A minibinder against a Streptomyces heme-binding protein

An arginine stood at the rim of the site, its positive charge beside a nonpolar groove formed by the target's strands and a helix. The target was a heme-binding protein from Streptomyces, possibly one domain of it, and the binder was a helical design of 64 residues. All structures were computed, and every verdict on binding came from a prediction rather than a measurement.

Target sequence: MRGSVTVLDAGGHLLGFRRDDAAVLISGETSTRKAYTALQLDTPTADLVELVRPDGLFHTLPTALDRPLLFLAGGVPLHRDGRLIGAIGFGGGAPEQDHRIVTAAIAEADLA

Starting design: SEAEELVKEAIGMVEFVNENGLGESAKDKVILKIIMYIIVIRYMLKDPKKEEYIEELKELIKQL

The predicted pose of the binder on its target:
């Protein structure tokens, strides 16, 4: 997959970022914003898409913060022993594909 | 493949990190980085630097 991955710690600080040289440049920004959004809301961004639609319960949430959020699938928070420890975002593919990549990698690490 | 075996080795290091005498914050950060490297190695377009990323992961874990 031509894309970018961003990893943030629990405080929202950048732990790691990698972009495929062939990935569209915006994928770096989207991967970072997806991770940030998932971290801020402790919710996979895939689950937020419906909530922020015009008819959704939280349709005003995108305007609630000073920092830009991105409500596209591909951001996932990570918990360890019940604690939110950070978040991971992937950008560059279709949003559902980006989400599957992140969740598959998390599942691989848990299955060890 | 060599890349697939290295990913499995990285996953096994998650268990090692859990047994290490590190503080919980340091363990959390290493686990997050391991997941990043799994994504890079398995799911991103093959980068000529892939072997370097695997060695970075191994060195990170050794420094714990």
């Amino acid at each position: 997959m031509r894309g970018s991955v961003t990893v943030l710690d629990a405080g929202g600080h950048l732990l790691g970022f990698r972009r495929d040289d062939a990935a569209v440049l915006i994928s770096g920004e989207t991967s970072t914003r997806k991770a940030y959004t998932a971290l801020q809301l402790d919710t996979p961004t895939a689950d937020l898409v419906e909530l922020v639609r015009p008819d959704g319960l939280f349709h005003t949430l995108p305007t609630a913060l000073d920092r830009p959020l991105l409500f596209l699938a591909g951001g996932v928070p990570l918990h360890r022993d019940g604690r939110l420890i950070g978040a991971i975002g992937f950008g560059g593919g279709a949003p559902e594909q980006d989400h599957r990549i992140v969740t598959a990698a998390i599942a691989e690490a848990d299955l060890a | 493949s060599e890349a697939e075996e290295l990913v499995k080795e990285a996953i096994g290091m998650v268990e090692f990190v859990n047994e290490n005498g590190l503080g919980e914050s340091a363990k959390d950060k290493v686990i997050l980085k391991i997941i990043m490297y799994i994504i890079v190695i398995r799911y991103m377009l093959k980068d000529p630097k892939k072997e370097e990323y695997i060695e970075e992961l191994k060195e990170l874990i050794k420094q714990l």

The binder's second helix lay along the groove, with acidic side chains facing that arginine, the target's Arg80. Each trial made one replacement in the template, meaning the best design so far, and was compared with it.

The Leu32Phe variant was predicted to lose affinity, and the template stayed. The binder's Leu32 sat in the groove against target Val7, Leu15, Leu78, Ile85, Gly86 and Ile88. Phenylalanine reached Asp9 but lost Ile88, and binder Ile31 came away from Arg80, suggesting that the ring was too bulky.

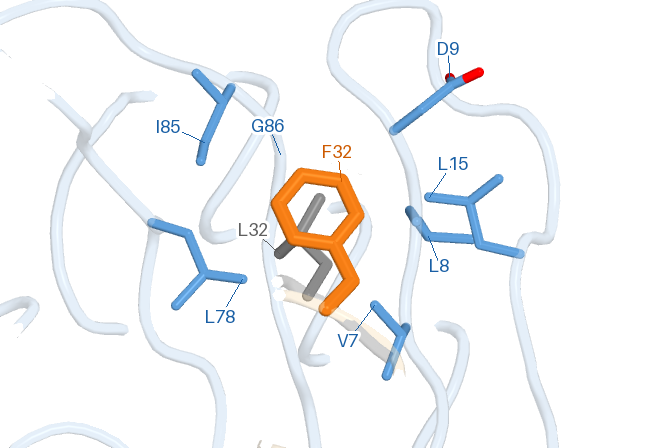
Leu32Phe, with the old side chain in gray, the new one in orange and target residues, including Val7, Asp9, Leu15 and Leu78, in blue. Only one of the repeated predictions is pictured each time, with dashes for its possible hydrogen bonds; the text goes by what most predictions agree on, which may be fewer bonds.

Introducing Leu32Val left predicted affinity about unchanged, so leucine remained. Valine gave up target Gly86 and Ile88, while binder Ile39 picked up Ile88. The pocket apparently tolerated a smaller side chain more readily than a larger one.

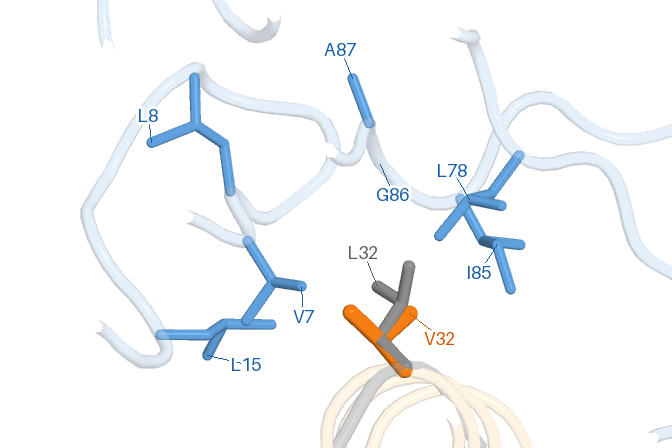
Leu32Val among target Val7, Leu15, Leu78 and Ile85.

Set against the template, Ile31Val was indistinguishable in modelled binding and was not kept. Isoleucine rested on target Arg80, whereas valine only grazed Arg80 and Leu78. That packing at the rim seemed to contribute little.

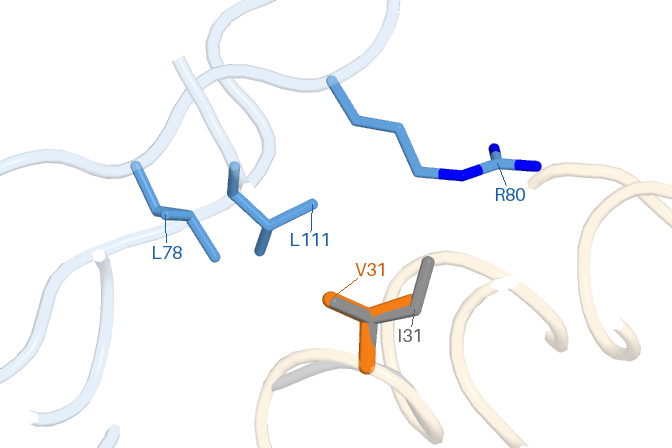
Ile31Val near target Leu78, Arg80 and Leu111.

With Leu45Glu, the predicted advantage went to the variant, which became the template. Leucine, in the loop after the second helix, had lain against target Asp20. Glutamate packed on Met1 and Arg2, with hydrogen bonds involving backbone at Met1 and Asp20. A polar residue may have suited this charged edge better, although contacts around Arg80 also shifted.

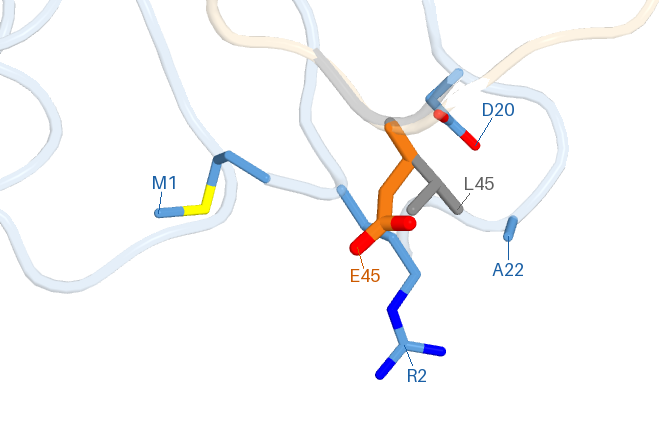
Leu45Glu beside target Met1, Arg2 and Asp20.

The binder bearing Leu6Met performed like the template in the prediction and was set aside. Neither side chain at this position in the first helix made lasting contact with the target.

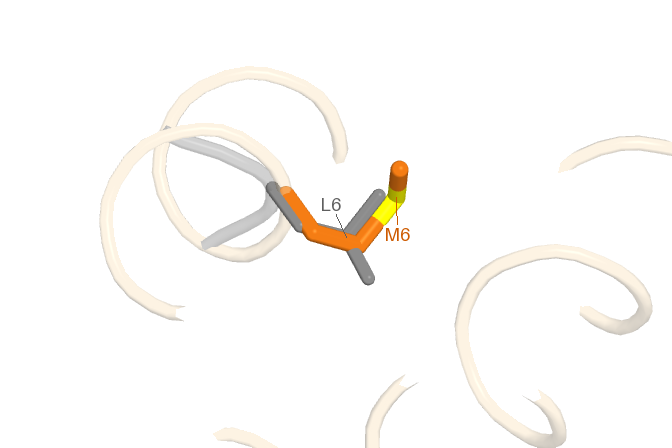
Leu6Met, with no target residue close enough to be drawn.

The Lys27Arg variant was expected to gain affinity and was carried forward. On the second helix, lysine had merely brushed target Arg80. Arginine formed a salt bridge with Asp81, though it also approached the like-charged Arg83. Binder Glu24 gained a bridge to Arg83 as Asp28 lost one to Arg80. Arginine's longer reach plausibly helped rearrange this charge network.

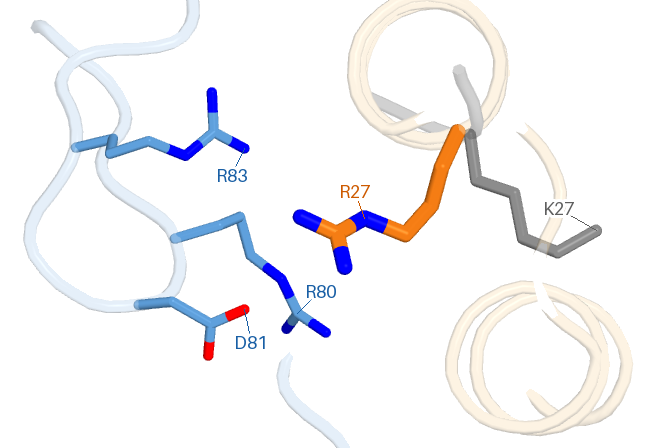
Lys27Arg with target Arg80, Asp81 and Arg83.

Introducing Lys33Tyr greatly increased predicted affinity, making this variant the template. Lysine had hardly reached target Leu15; tyrosine packed against it and hydrogen-bonded to its backbone. A ring tipped with a hydroxyl could serve both the nonpolar side chain and the polar backbone of this strand. Binder Glu24 and Asp28 also regained their bridges to Arg80, which may have contributed.

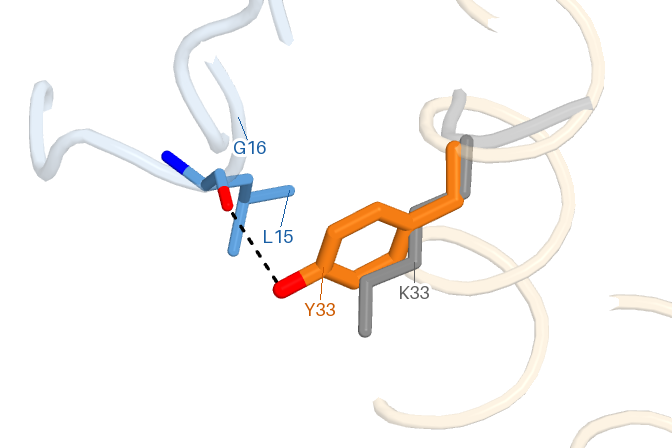
Lys33Tyr beside target Leu15 and Gly16.

Compared with the template, Glu24Ser was far inferior in computed binding and was dropped. Glutamate, on the second helix, had formed a salt bridge with target Arg80, while serine held no persistent contact. Removing a negative charge beside the target's arginines was the likely cost.

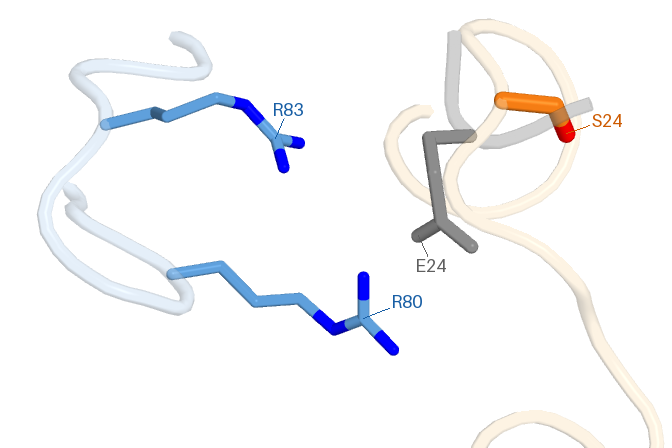
Glu24Ser near target Arg80 and Arg83.

Lys29Phe against the template was a predicted tie, so lysine stayed. Both residues lay on target Leu15, and phenylalanine also touched Asp9. The lysine's hydrocarbon stem perhaps already supplied what this edge of the groove could use.

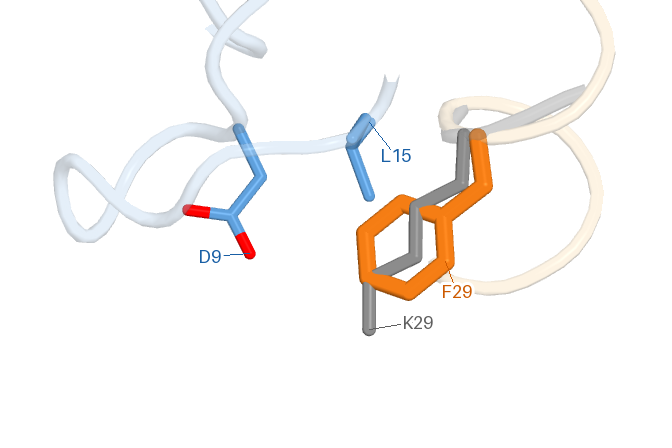
Lys29Phe with target Asp9 and Leu15.

The binder bearing Tyr37Leu fell far short of the template in predicted binding and was discarded. Both side chains, midway along the second helix, only skimmed target Arg18, so local contacts did not explain the loss. Farther away, binder Glu24 and Asp28 lost their bridges to Arg80.

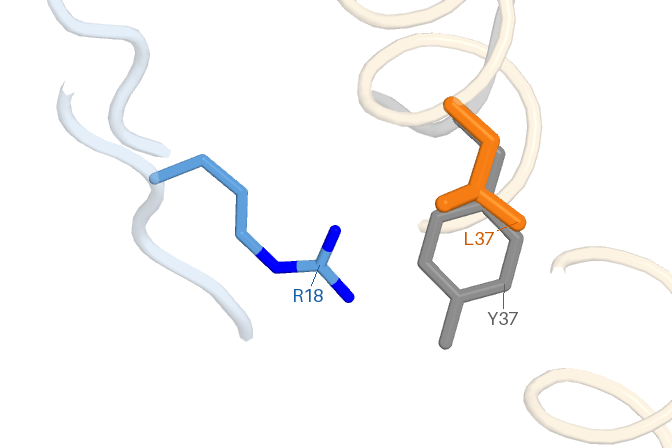
Tyr37Leu near target Arg18.

The Tyr37Gln variant was predicted to keep the template's affinity and was not adopted. Glutamine had no stable target contact. Binder Glu45 gained a salt bridge to Arg18, while Tyr33 lost its hydrogen bond to Leu15 and gained packing on Gly16. The ring at position 37 was thus dispensable; a polar group, which tyrosine and glutamine have and leucine lacks, may have mattered more.

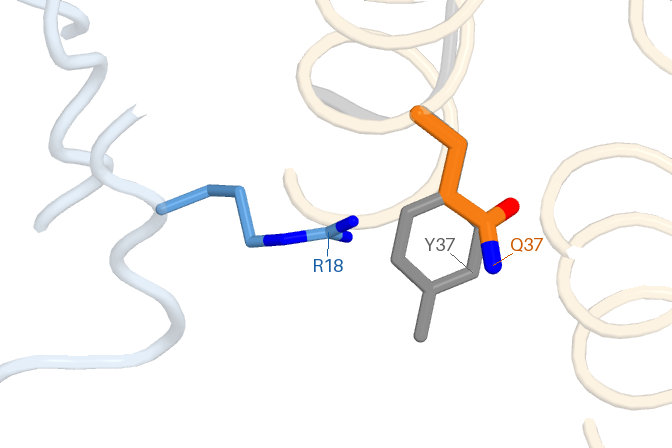
Tyr37Gln near target Arg18.

Introducing Leu32Gln made little difference to modelled affinity, and leucine again remained. Glutamine kept the packing on target Val7, Leu15, Leu78 and Ile85, lost Gly86, and hydrogen-bonded to the backbone of Leu8. That bond may have offset the cost of placing an amide in a nonpolar pocket.

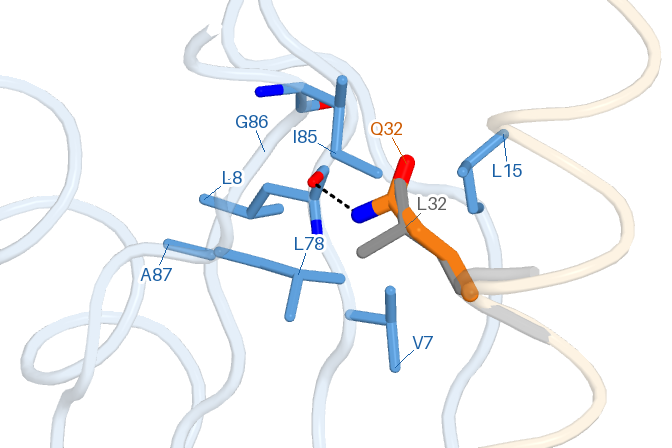
Leu32Gln among target Val7, Leu8, Leu15, Leu78 and Ile85.

Measured only in the model against the template, Ile39Val was far inferior and was left behind. Isoleucine spanned the groove from target Val5 and Phe90 on the strands to Ile101, Val102 and Ala105 on the helix. Valine, one carbon smaller, lost Val102 and Ala105, and binder Ile35 lost Ile88. This pocket seemed to need filling completely.

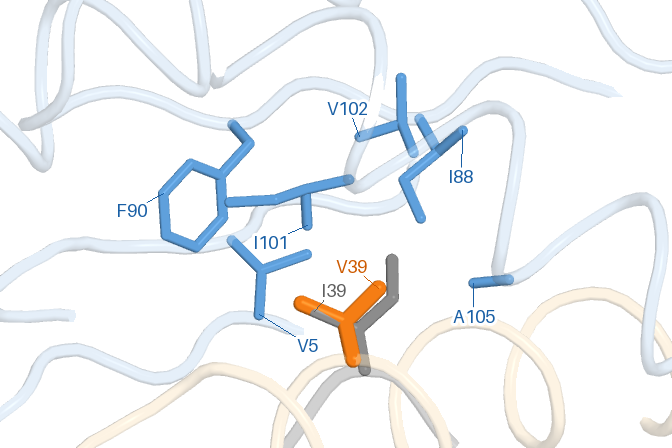
Ile39Val among target Val5, Phe90, Ile101, Val102 and Ala105.

For Met44Val, a large predicted advantage lay with the template, which stayed. Methionine, at the end of the second helix, reached target Arg18, Arg19, Asp20 and Phe90. Valine retained only Asp20 and Phe90, and the distant bridges from binder Glu24 and Asp28 to Arg80 disappeared. A short, branched side chain probably could not cover the same surface.

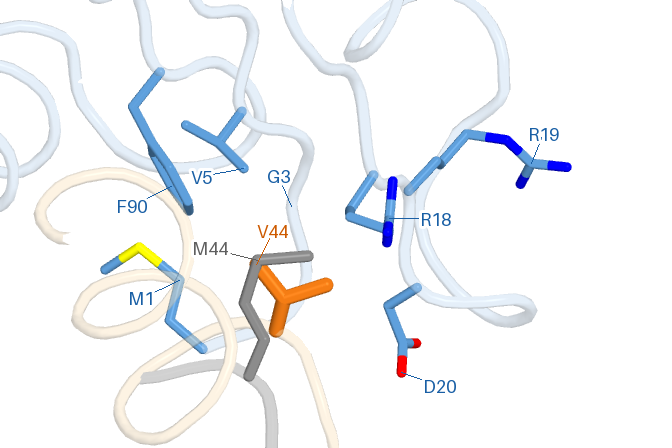
Met44Val with target Arg18, Arg19, Asp20 and Phe90.

The binder bearing Met36Phe underperformed the template by a wide computed margin and was not retained. Both residues packed on target Val5, Val7, Gly16, Phe17 and Arg18, so the partners alone gave no explanation. Binder Lys29 lost Leu15, however, and Glu24 and Asp28 lost their bridges to Arg80. The rigid ring may have displaced the helix where flexible methionine could settle in.

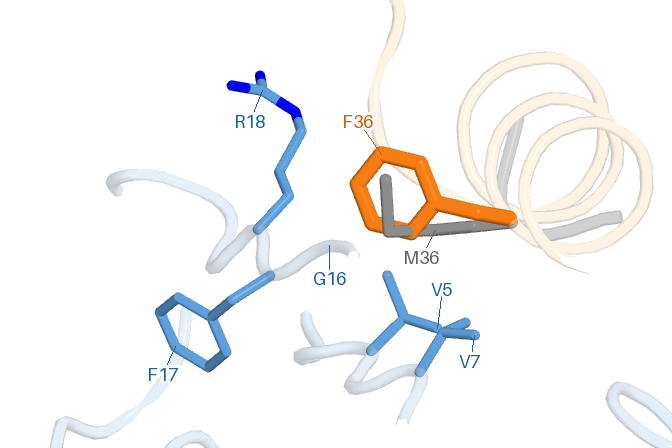
Met36Phe against target Val5, Val7, Gly16, Phe17 and Arg18.

The Arg42Tyr variant was expected to bind about as well as the template, which was kept. Arginine had formed a salt bridge with Glu108 on the target's helix, and tyrosine found no lasting partner. Lys58, on the binder's third helix, took over the bridge and possibly compensated.

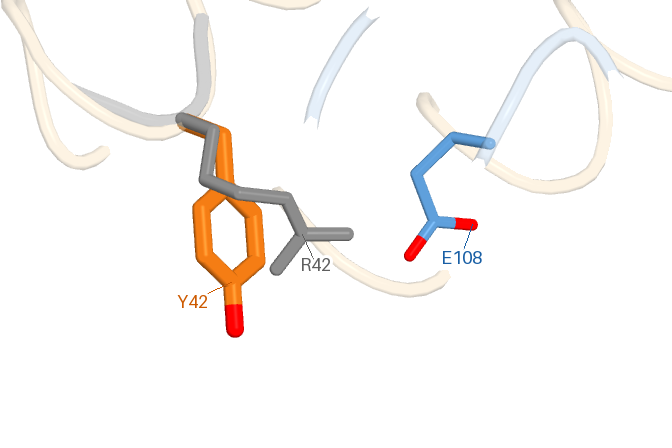
Arg42Tyr near target Glu108.

Introducing Glu24Asp left predicted affinity essentially unchanged, and glutamate stayed. The shorter aspartate lost the salt bridge and made only glancing contact with target Arg80 and Arg83. Taken with the serine result, this suggested that nearby negative charge mattered more than one particular bridge.

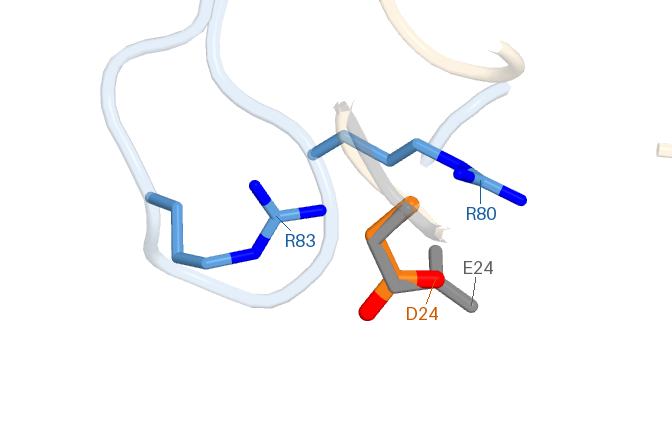
Glu24Asp near target Arg80 and Arg83.

The best design overall carried Lys27Arg+Lys33Tyr+Leu45Glu. It was predicted to bind far better than the starting design, and its interface was modelled with confidence. Tyr33 held its contacts with target Leu15, but Arg27 and Glu45 showed no steady contacts in this model, leaving the explanations for their gains less secure.

Final design: SEAEELVKEAIGMVEFVNENGLGESARDKVILYIIMYIIVIRYMEKDPKKEEYIEELKELIKQL

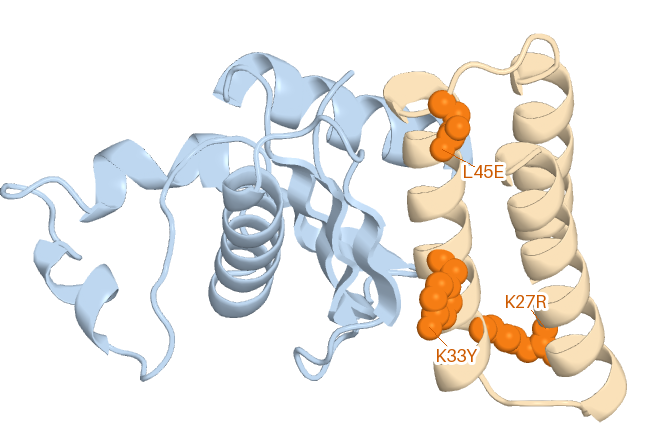
The whole final complex, with the target in pale blue, the binder in pale orange and the side chains that differ from the start as orange spheres.

The predictions favored a closely fitted nonpolar face on the binder's second helix: isoleucine at 39 to span the groove, and long, flexible methionines at 36 and 44. Ile35 also lay in the groove but was never varied. Position 32 accepted leucine, valine or glutamine. Around this core, the predictions favored tyrosine at 33 against target Leu15, an acidic residue at 24 near target Arg80, arginine at 27, glutamate at 45, and tyrosine or glutamine at 37. The untested Asp28 bridged target Arg80 and Arg83, while positions 6, 29, 31 and 42 tolerated the one replacement each received. The choices to avoid, on these predictions, were phenylalanine at 32 or 36, valine at 39 or 44, leucine at 37, and loss of the negative charge at 24.